# Substitutions in a minibinder against an MSMEG_0570 family protein

The target was a bacterial MSMEG_0570 family protein.

Target sequence: MPEMTFTVRWPDGDVEHCYSPSLVVHDHLQVGHRYTVQDFVDRSTAALTIASERVRVRYGFACTSSAATQEQIRRSAAAHAPTDVVEVLRMHPPLPVEVTR

Starting binder sequence: SREREERRQIALEAIEIMQQEIRVHRRRLRRPVTLASLLRGKRDMADIFQTIRRASADGDAEVLRKFRVLRRQYRSFERLLNRAIRRAAQ

Folding the sequences together gives this model.
Amino acid sequence: MPEMTFTVRWPDGDVEHCYSPSLVVHDHLQVGHRYTVQDFVDRSTAALTIASERVRVRYGFACTSSAATQEQIRRSAAAHAPTDVVEVLRMHPPLPVEVTR
Amino acid sequence: SREREERRQIALEAIEIMQQEIRVHRRRLRRPVTLASLLRGKRDMADIFQTIRRASADGDAEVLRKFRVLRRQYRSFERLLNRAIRRAAQ
């Protein structure tokens, strides 16, 4: 499974790098978008839970990096009001551009 | 058979995933980590390794070769993790 990172700016300006073991985060977050802290936590948790469940079903073990990222995000979010704004700055790699012909 | 090829692909993919997990956790250890998190991580990584070991046991030459590389990487990471645990425990 291709791994990725996503980088966000918290309401206080702090920039944080987050790891995902799967590109599924692209289904839940978009570069340049702003989310409330609560919405960002909900979206990232949903994506990382899907990523971990895919690993568990196919390989028989829990994805520990996904759980670590969820904990990292919850800890950072606890310093801010749920209605404050988080911005997604970067997601790498980007989704592949379809090559035709 | 299809089932045999599927088990082979699952083993190869699982090996690669654990290699990714090791790289990620090595980077995370550059920052402070609580003793509780370290101990949980040690248990979880050991369980993952044993799962992959069992999945790889009947593998062909390629699976076994890749598993041996993973085993070396895991043992190196285990030593690093044990040092971090000792420091956290004082």

All structures and effects on binding described here were computed rather than measured.

## Variant 1: A14S/E21D

In binder helix 1, A14 rested against target Y59 and F61, while E21 hydrogen-bonded to the backbone and side chains of target T64 and S65. Replacing both was predicted to be very harmful. The variant could not be placed confidently on the target, so its contacts were unknown. Added polarity beside aromatic rings and a shorter acid could both have contributed.

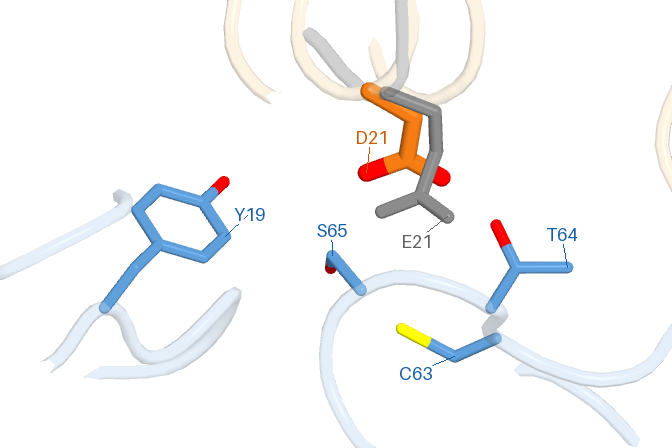
E21D overlaid on the parent's pose, with the old side chain gray, the new one orange and target Y19, C63, T64 and S65 blue. Only one of the repeated predictions is pictured each time, with dashes for its possible hydrogen bonds; a bond that most other predictions lack is treated as absent in the text.

## Variant 2: E21N

Binder E21, the partner of target T64 and S65, became a shorter, neutral asparagine. The prediction was a severely harmful effect. N21 bonded only to S65, and binder R28 and T51 lost contact with target T69 and F61, respectively. Glutamate's reach and charge probably both suited the loop's hydrogen-bond donors.

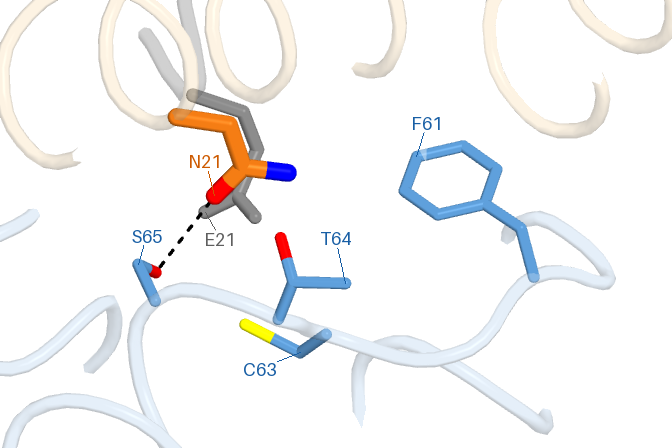
E21N beside target F61, C63, T64 and S65.

## Variant 3: V24R

Arginine replaced V24, which lay against target Y19 from binder helix 1. This was predicted to be very harmful. R24 still touched Y19 and formed a salt bridge with target E3, but binder E21 lost its backbone bond to target T64, and H25 and R28 also lost contacts. Accommodating the long, charged side chain may have disturbed its neighbours.

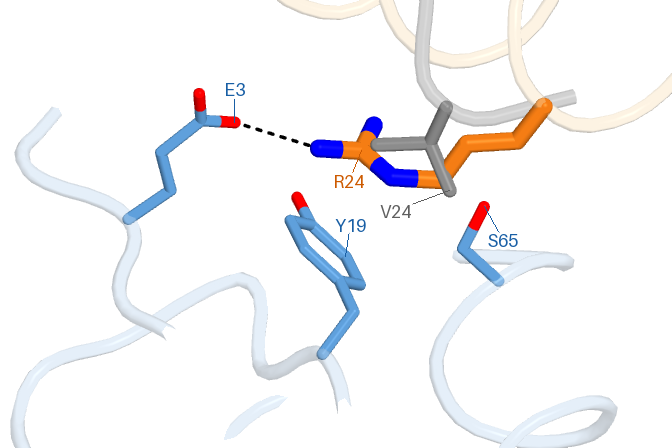
V24R with target E3, Y19 and S65.

## Variant 4: D44N

D44 in binder helix 2 touched target T64. Its conversion to asparagine was predicted to be harmless, though without benefit, and was not kept. N44 made the same contact, suggesting that charge mattered little here.

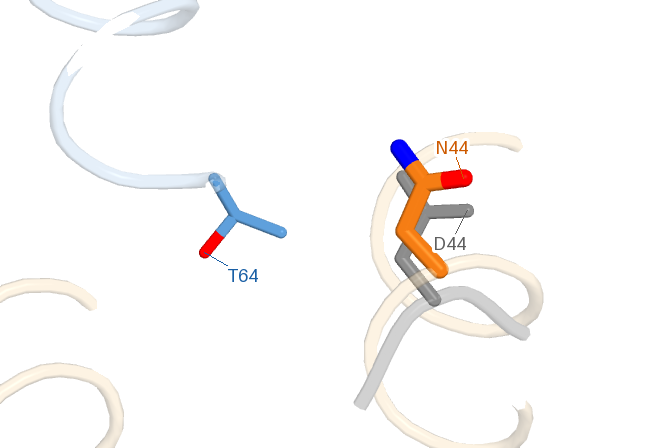
D44N next to target T64.

## Variant 5: R23Y/R40Y

Tyrosines replaced binder R23 in helix 1, which had no stable target contact, and R40 in helix 2, which formed a salt bridge with target E71. The pair was predicted to be strongly harmful. Y23 reached target Y19, whereas Y40 found no lasting partner. The lost salt bridge was a plausible cause, but neither substitution was tested alone.

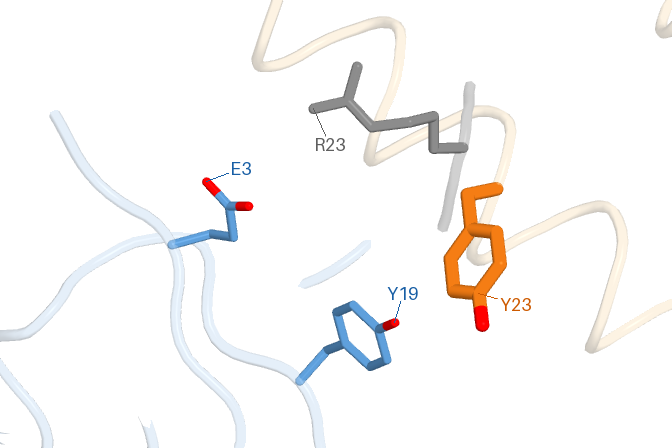
R23Y near target E3 and Y19.

## Variant 6: I48L

I48 in binder helix 2, seated against target F61, became its isomer leucine. The substitution was predicted to be very harmful. L48 still met F61, while binder I10 lost contact with target R58. These modest differences did not explain so large an effect.

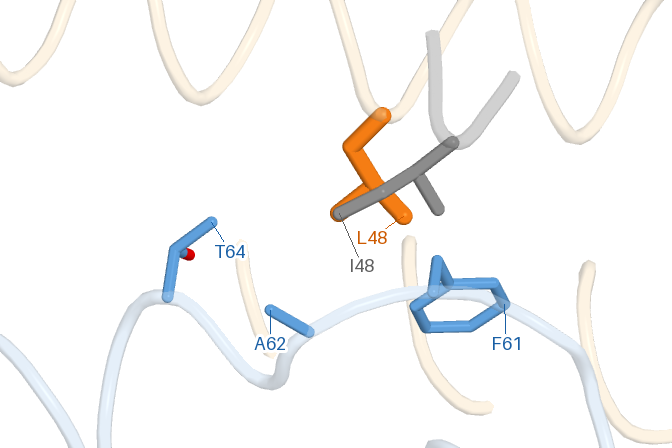
I48L beside target F61, A62 and T64.

## Variant 7: R28A

R28 in binder helix 1 lay against target A68 and hydrogen-bonded to T69 and Q72. Trimming it to alanine was predicted to be harmful. A28 made no steady contact, presumably because a methyl group could neither span the gap nor donate hydrogen bonds.

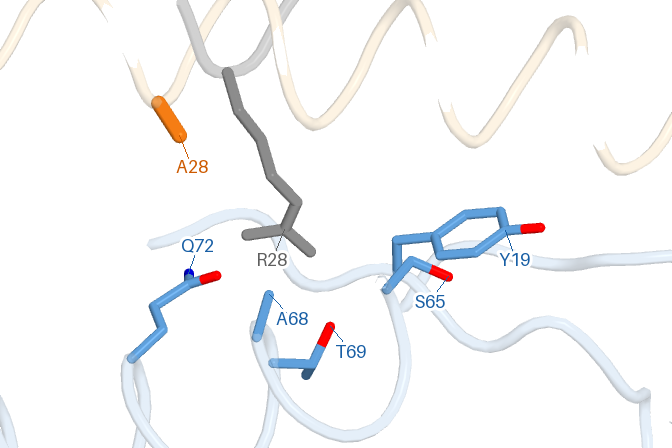
R28A with target Y19, S65, A68, T69 and Q72.

## Variant 8: T34P/I48M

Proline replaced T34, a binder loop residue without a regular target partner, and methionine replaced I48 against target F61. Together they were predicted to be helpful, and this variant became the parent sequence.

P34 touched target R75, and M48 stayed against F61. Binder S37 gained a hydrogen bond to target E71, and binder M45 met target T64. A stiffer loop or a more adaptable side chain at 48 may have seated helix 2 better, but their contributions could not be separated.

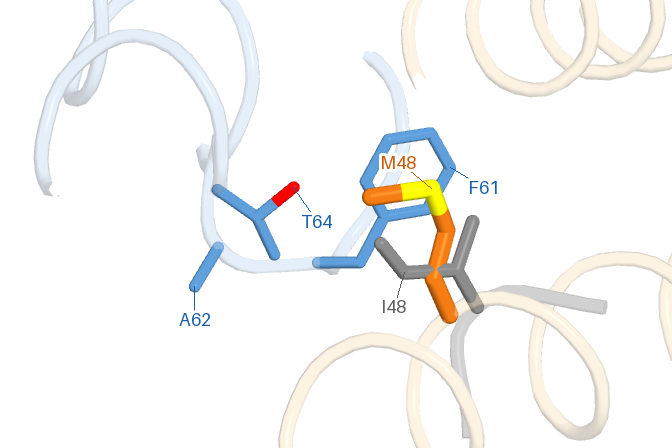
I48M beside target F61, A62 and T64.

## Variant 9: E21D/R28Q

Both binder side chains were shortened: E21, which bonded to target T64 and S65, and R28, which reached target A68, T69 and Q72. The combination was predicted to be harmful. D21 preserved the loop hydrogen bonds, but Q28 retained only the bond to Q72. The reduced reach at 28 was a likely cost, although aspartate might also have bonded with poorer geometry.

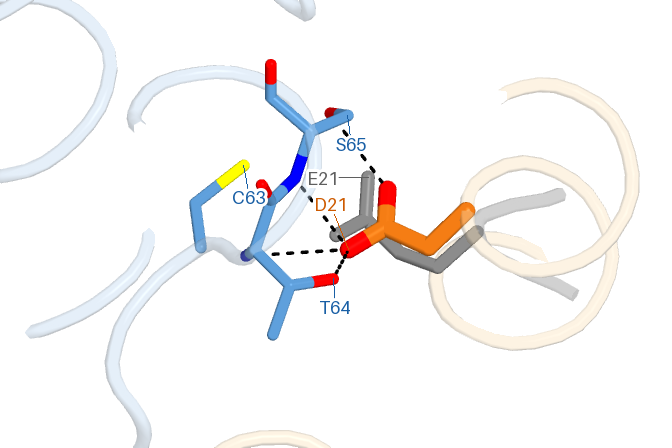
E21D facing target C63, T64 and S65.

## Variant 10: Q20S/H25Q

In binder helix 1, Q20 hydrogen-bonded to target E3, while H25 bonded to target T64 and rested against T64 and S65. Substituting serine and glutamine was predicted to be harmful. Both new residues merely grazed the target, and binder E21 lost its bond to the T64 backbone. A new salt bridge from binder R23 to target E3 apparently could not compensate.

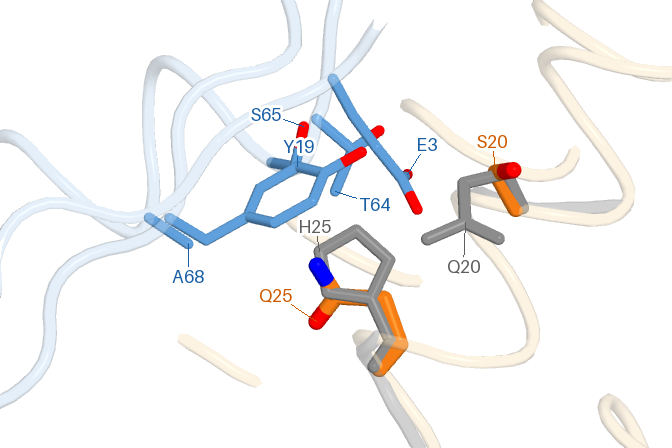
Q20S/H25Q with target E3, Y19, T64, S65 and A68.

## Variant 11: S37N

S37 in binder helix 2 hydrogen-bonded to target E71. Asparagine here was predicted to be harmful. N37 kept the bond, but binder R40 lost its salt bridge to the same glutamate. The larger amide may have left too little room for both partners.

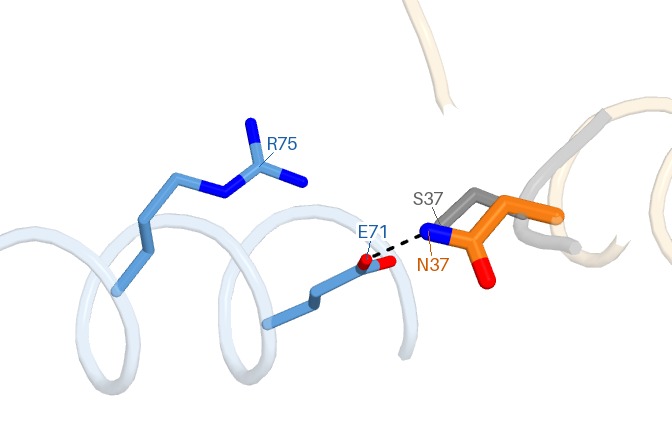
S37N near target E71 and R75.

## Variant 12: H25Q

Binder H25, which contacted target T64 and S65, was now changed alone. The predicted effect was harmful. Q25 touched T64 without hydrogen-bonding to it. As in variant 10, binder E21 lost its bond to the T64 backbone and binder P34 left target R75, suggesting that the histidine ring helped position more than its own contact.

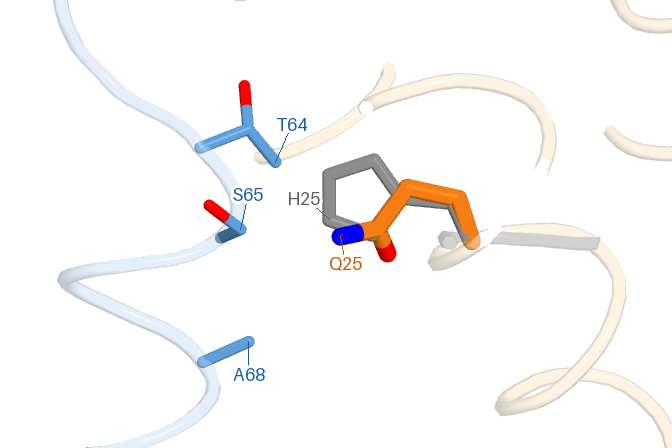
H25Q beside target T64, S65 and A68.

## Variant 13: Q20F

Phenylalanine replaced binder Q20, the hydrogen-bond partner of target E3. This was predicted to be harmful. F20 lay against target E3 and Y19, and binder E6 and R23 gained salt bridges, but the hydrogen bond from position 20 disappeared. A nonpolar ring was probably a poorer neighbour than an amide for the target's carboxylate.

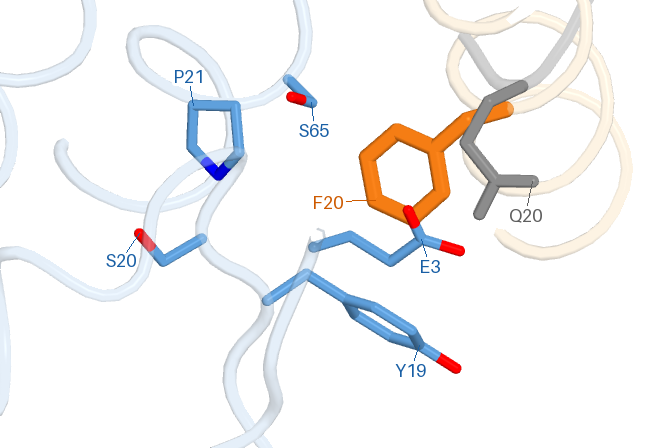
Q20F among target E3, Y19, S20, P21 and S65.

## Variant 14: G41L

G41 in binder helix 2 had no consistent contact with the target. Leucine at this position was predicted to be helpful and entered the parent sequence. L41 reached target T64, probably filling space that glycine had left empty. Leucine's greater preference for helices may also have contributed.

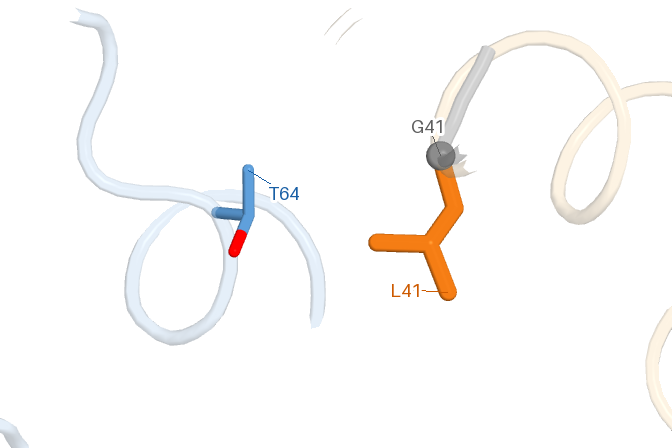
G41L next to target T64.

## Variant 15: E6D

E6, early in binder helix 1, only brushed target R58 in the parent sequence. Shortening it to aspartate was predicted to be harmless but offered no gain, so E6 stayed. D6 had no stable contact, suggesting that this peripheral interaction contributed little.

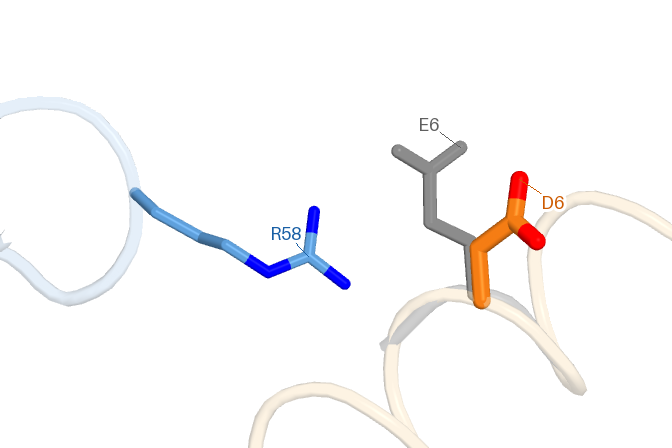
E6D near target R58.

## Variant 16: R28S/M48D

Serine replaced binder R28, which contacted target A68, T69 and Q72, and aspartate replaced binder M48, which lay against target F61 and T64. The pair was predicted to be harmful. S28 lost its hold on the target, while D48 touched F61 and A62 and bonded to the A62 backbone. Losing the arginine, as in variant 7, and placing a charge against an aromatic face were both possible costs.

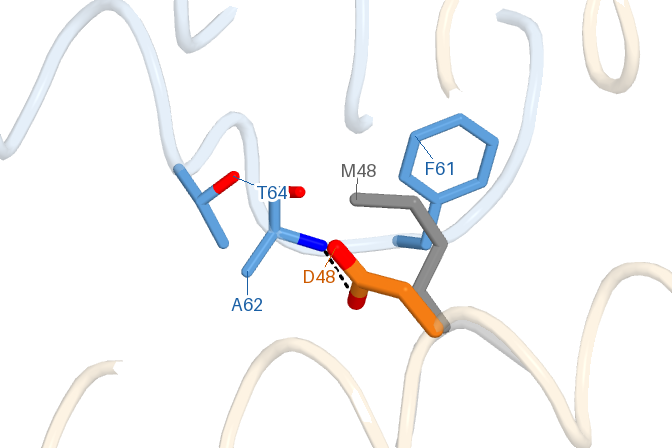
M48D beside target F61, A62 and T64.

## Variant 17: V24F

Binder V24, whose contact was target Y19, became phenylalanine. The substitution was predicted to be helpful and was kept. F24 spanned target Y19, S65 and A68, while binder R28 exchanged its bonds to target T69 and Q72 for a salt bridge with E71. Given the result with arginine in variant 3, the benefit probably came from a broad, uncharged ring rather than from size alone.

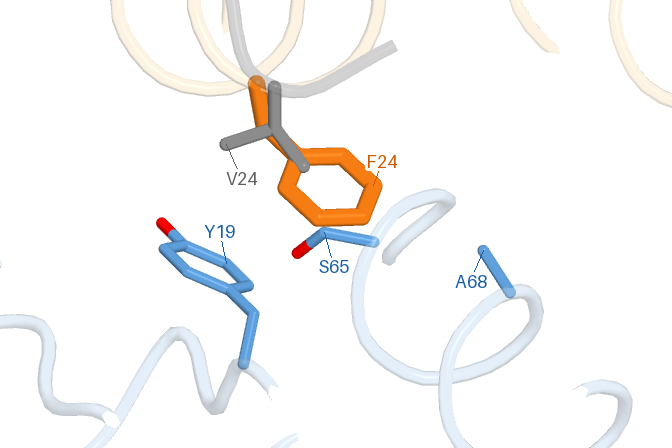
V24F with target Y19, S65 and A68.

## The final design

Variant 17 was the best overall, carrying T34P/I48M, G41L and V24F. It had a confidently modelled interface and was predicted to bind far better than the starting design.

Final binder sequence: SREREERRQIALEAIEIMQQEIRFHRRRLRRPVPLASLLRLKRDMADMFQTIRRASADGDAEVLRKFRVLRRQYRSFERLLNRAIRRAAQ

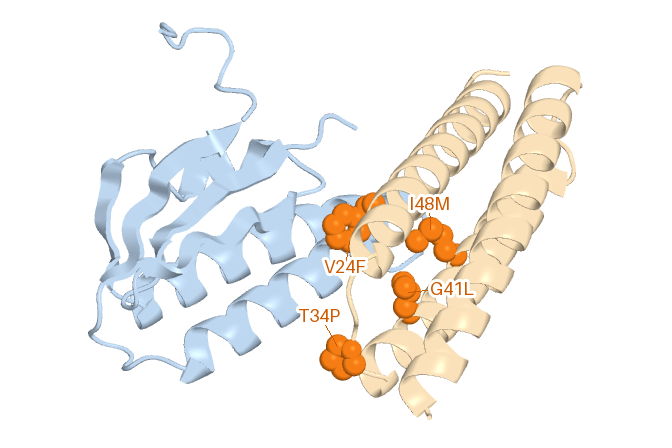
The final complex, with the target pale blue, the binder pale orange and the side chains that differ from the start as orange spheres.

## What this target wants from a binder

The predictions favored hydrogen bonds to the target's T64 and S65 loop, supplied by glutamate at binder position 21 and histidine at 25. Around these, they favored nonpolar packing: an aromatic ring at 24 against target Y19, leucine at 41 against target T64, and methionine at 48 against target F61, the last tested only alongside proline at 34. Binder I10, A14, I17, T51 and I52 covered the target's Y59 and F61 patch, and binder E13 paired with target R58, although none of these was varied alone.

Elsewhere, the models preferred polar side chains of suitable length: glutamine at binder position 20 near target E3, a long arginine at 28 reaching the target helix, and a small serine at 37 sharing target E71 with arginine at 40. Binder positions 6 and 44 tolerated conservative substitutions.

The predictions argued against shortening binder residues 21 or 28, or introducing phenylalanine at 20, arginine at 24, glutamine at 25, asparagine at 37 or leucine at 48. Added contacts tended to be favored when they left the hydrogen bonds to target T64 and S65 and the binder R40 salt bridge intact, though that alone was no guarantee.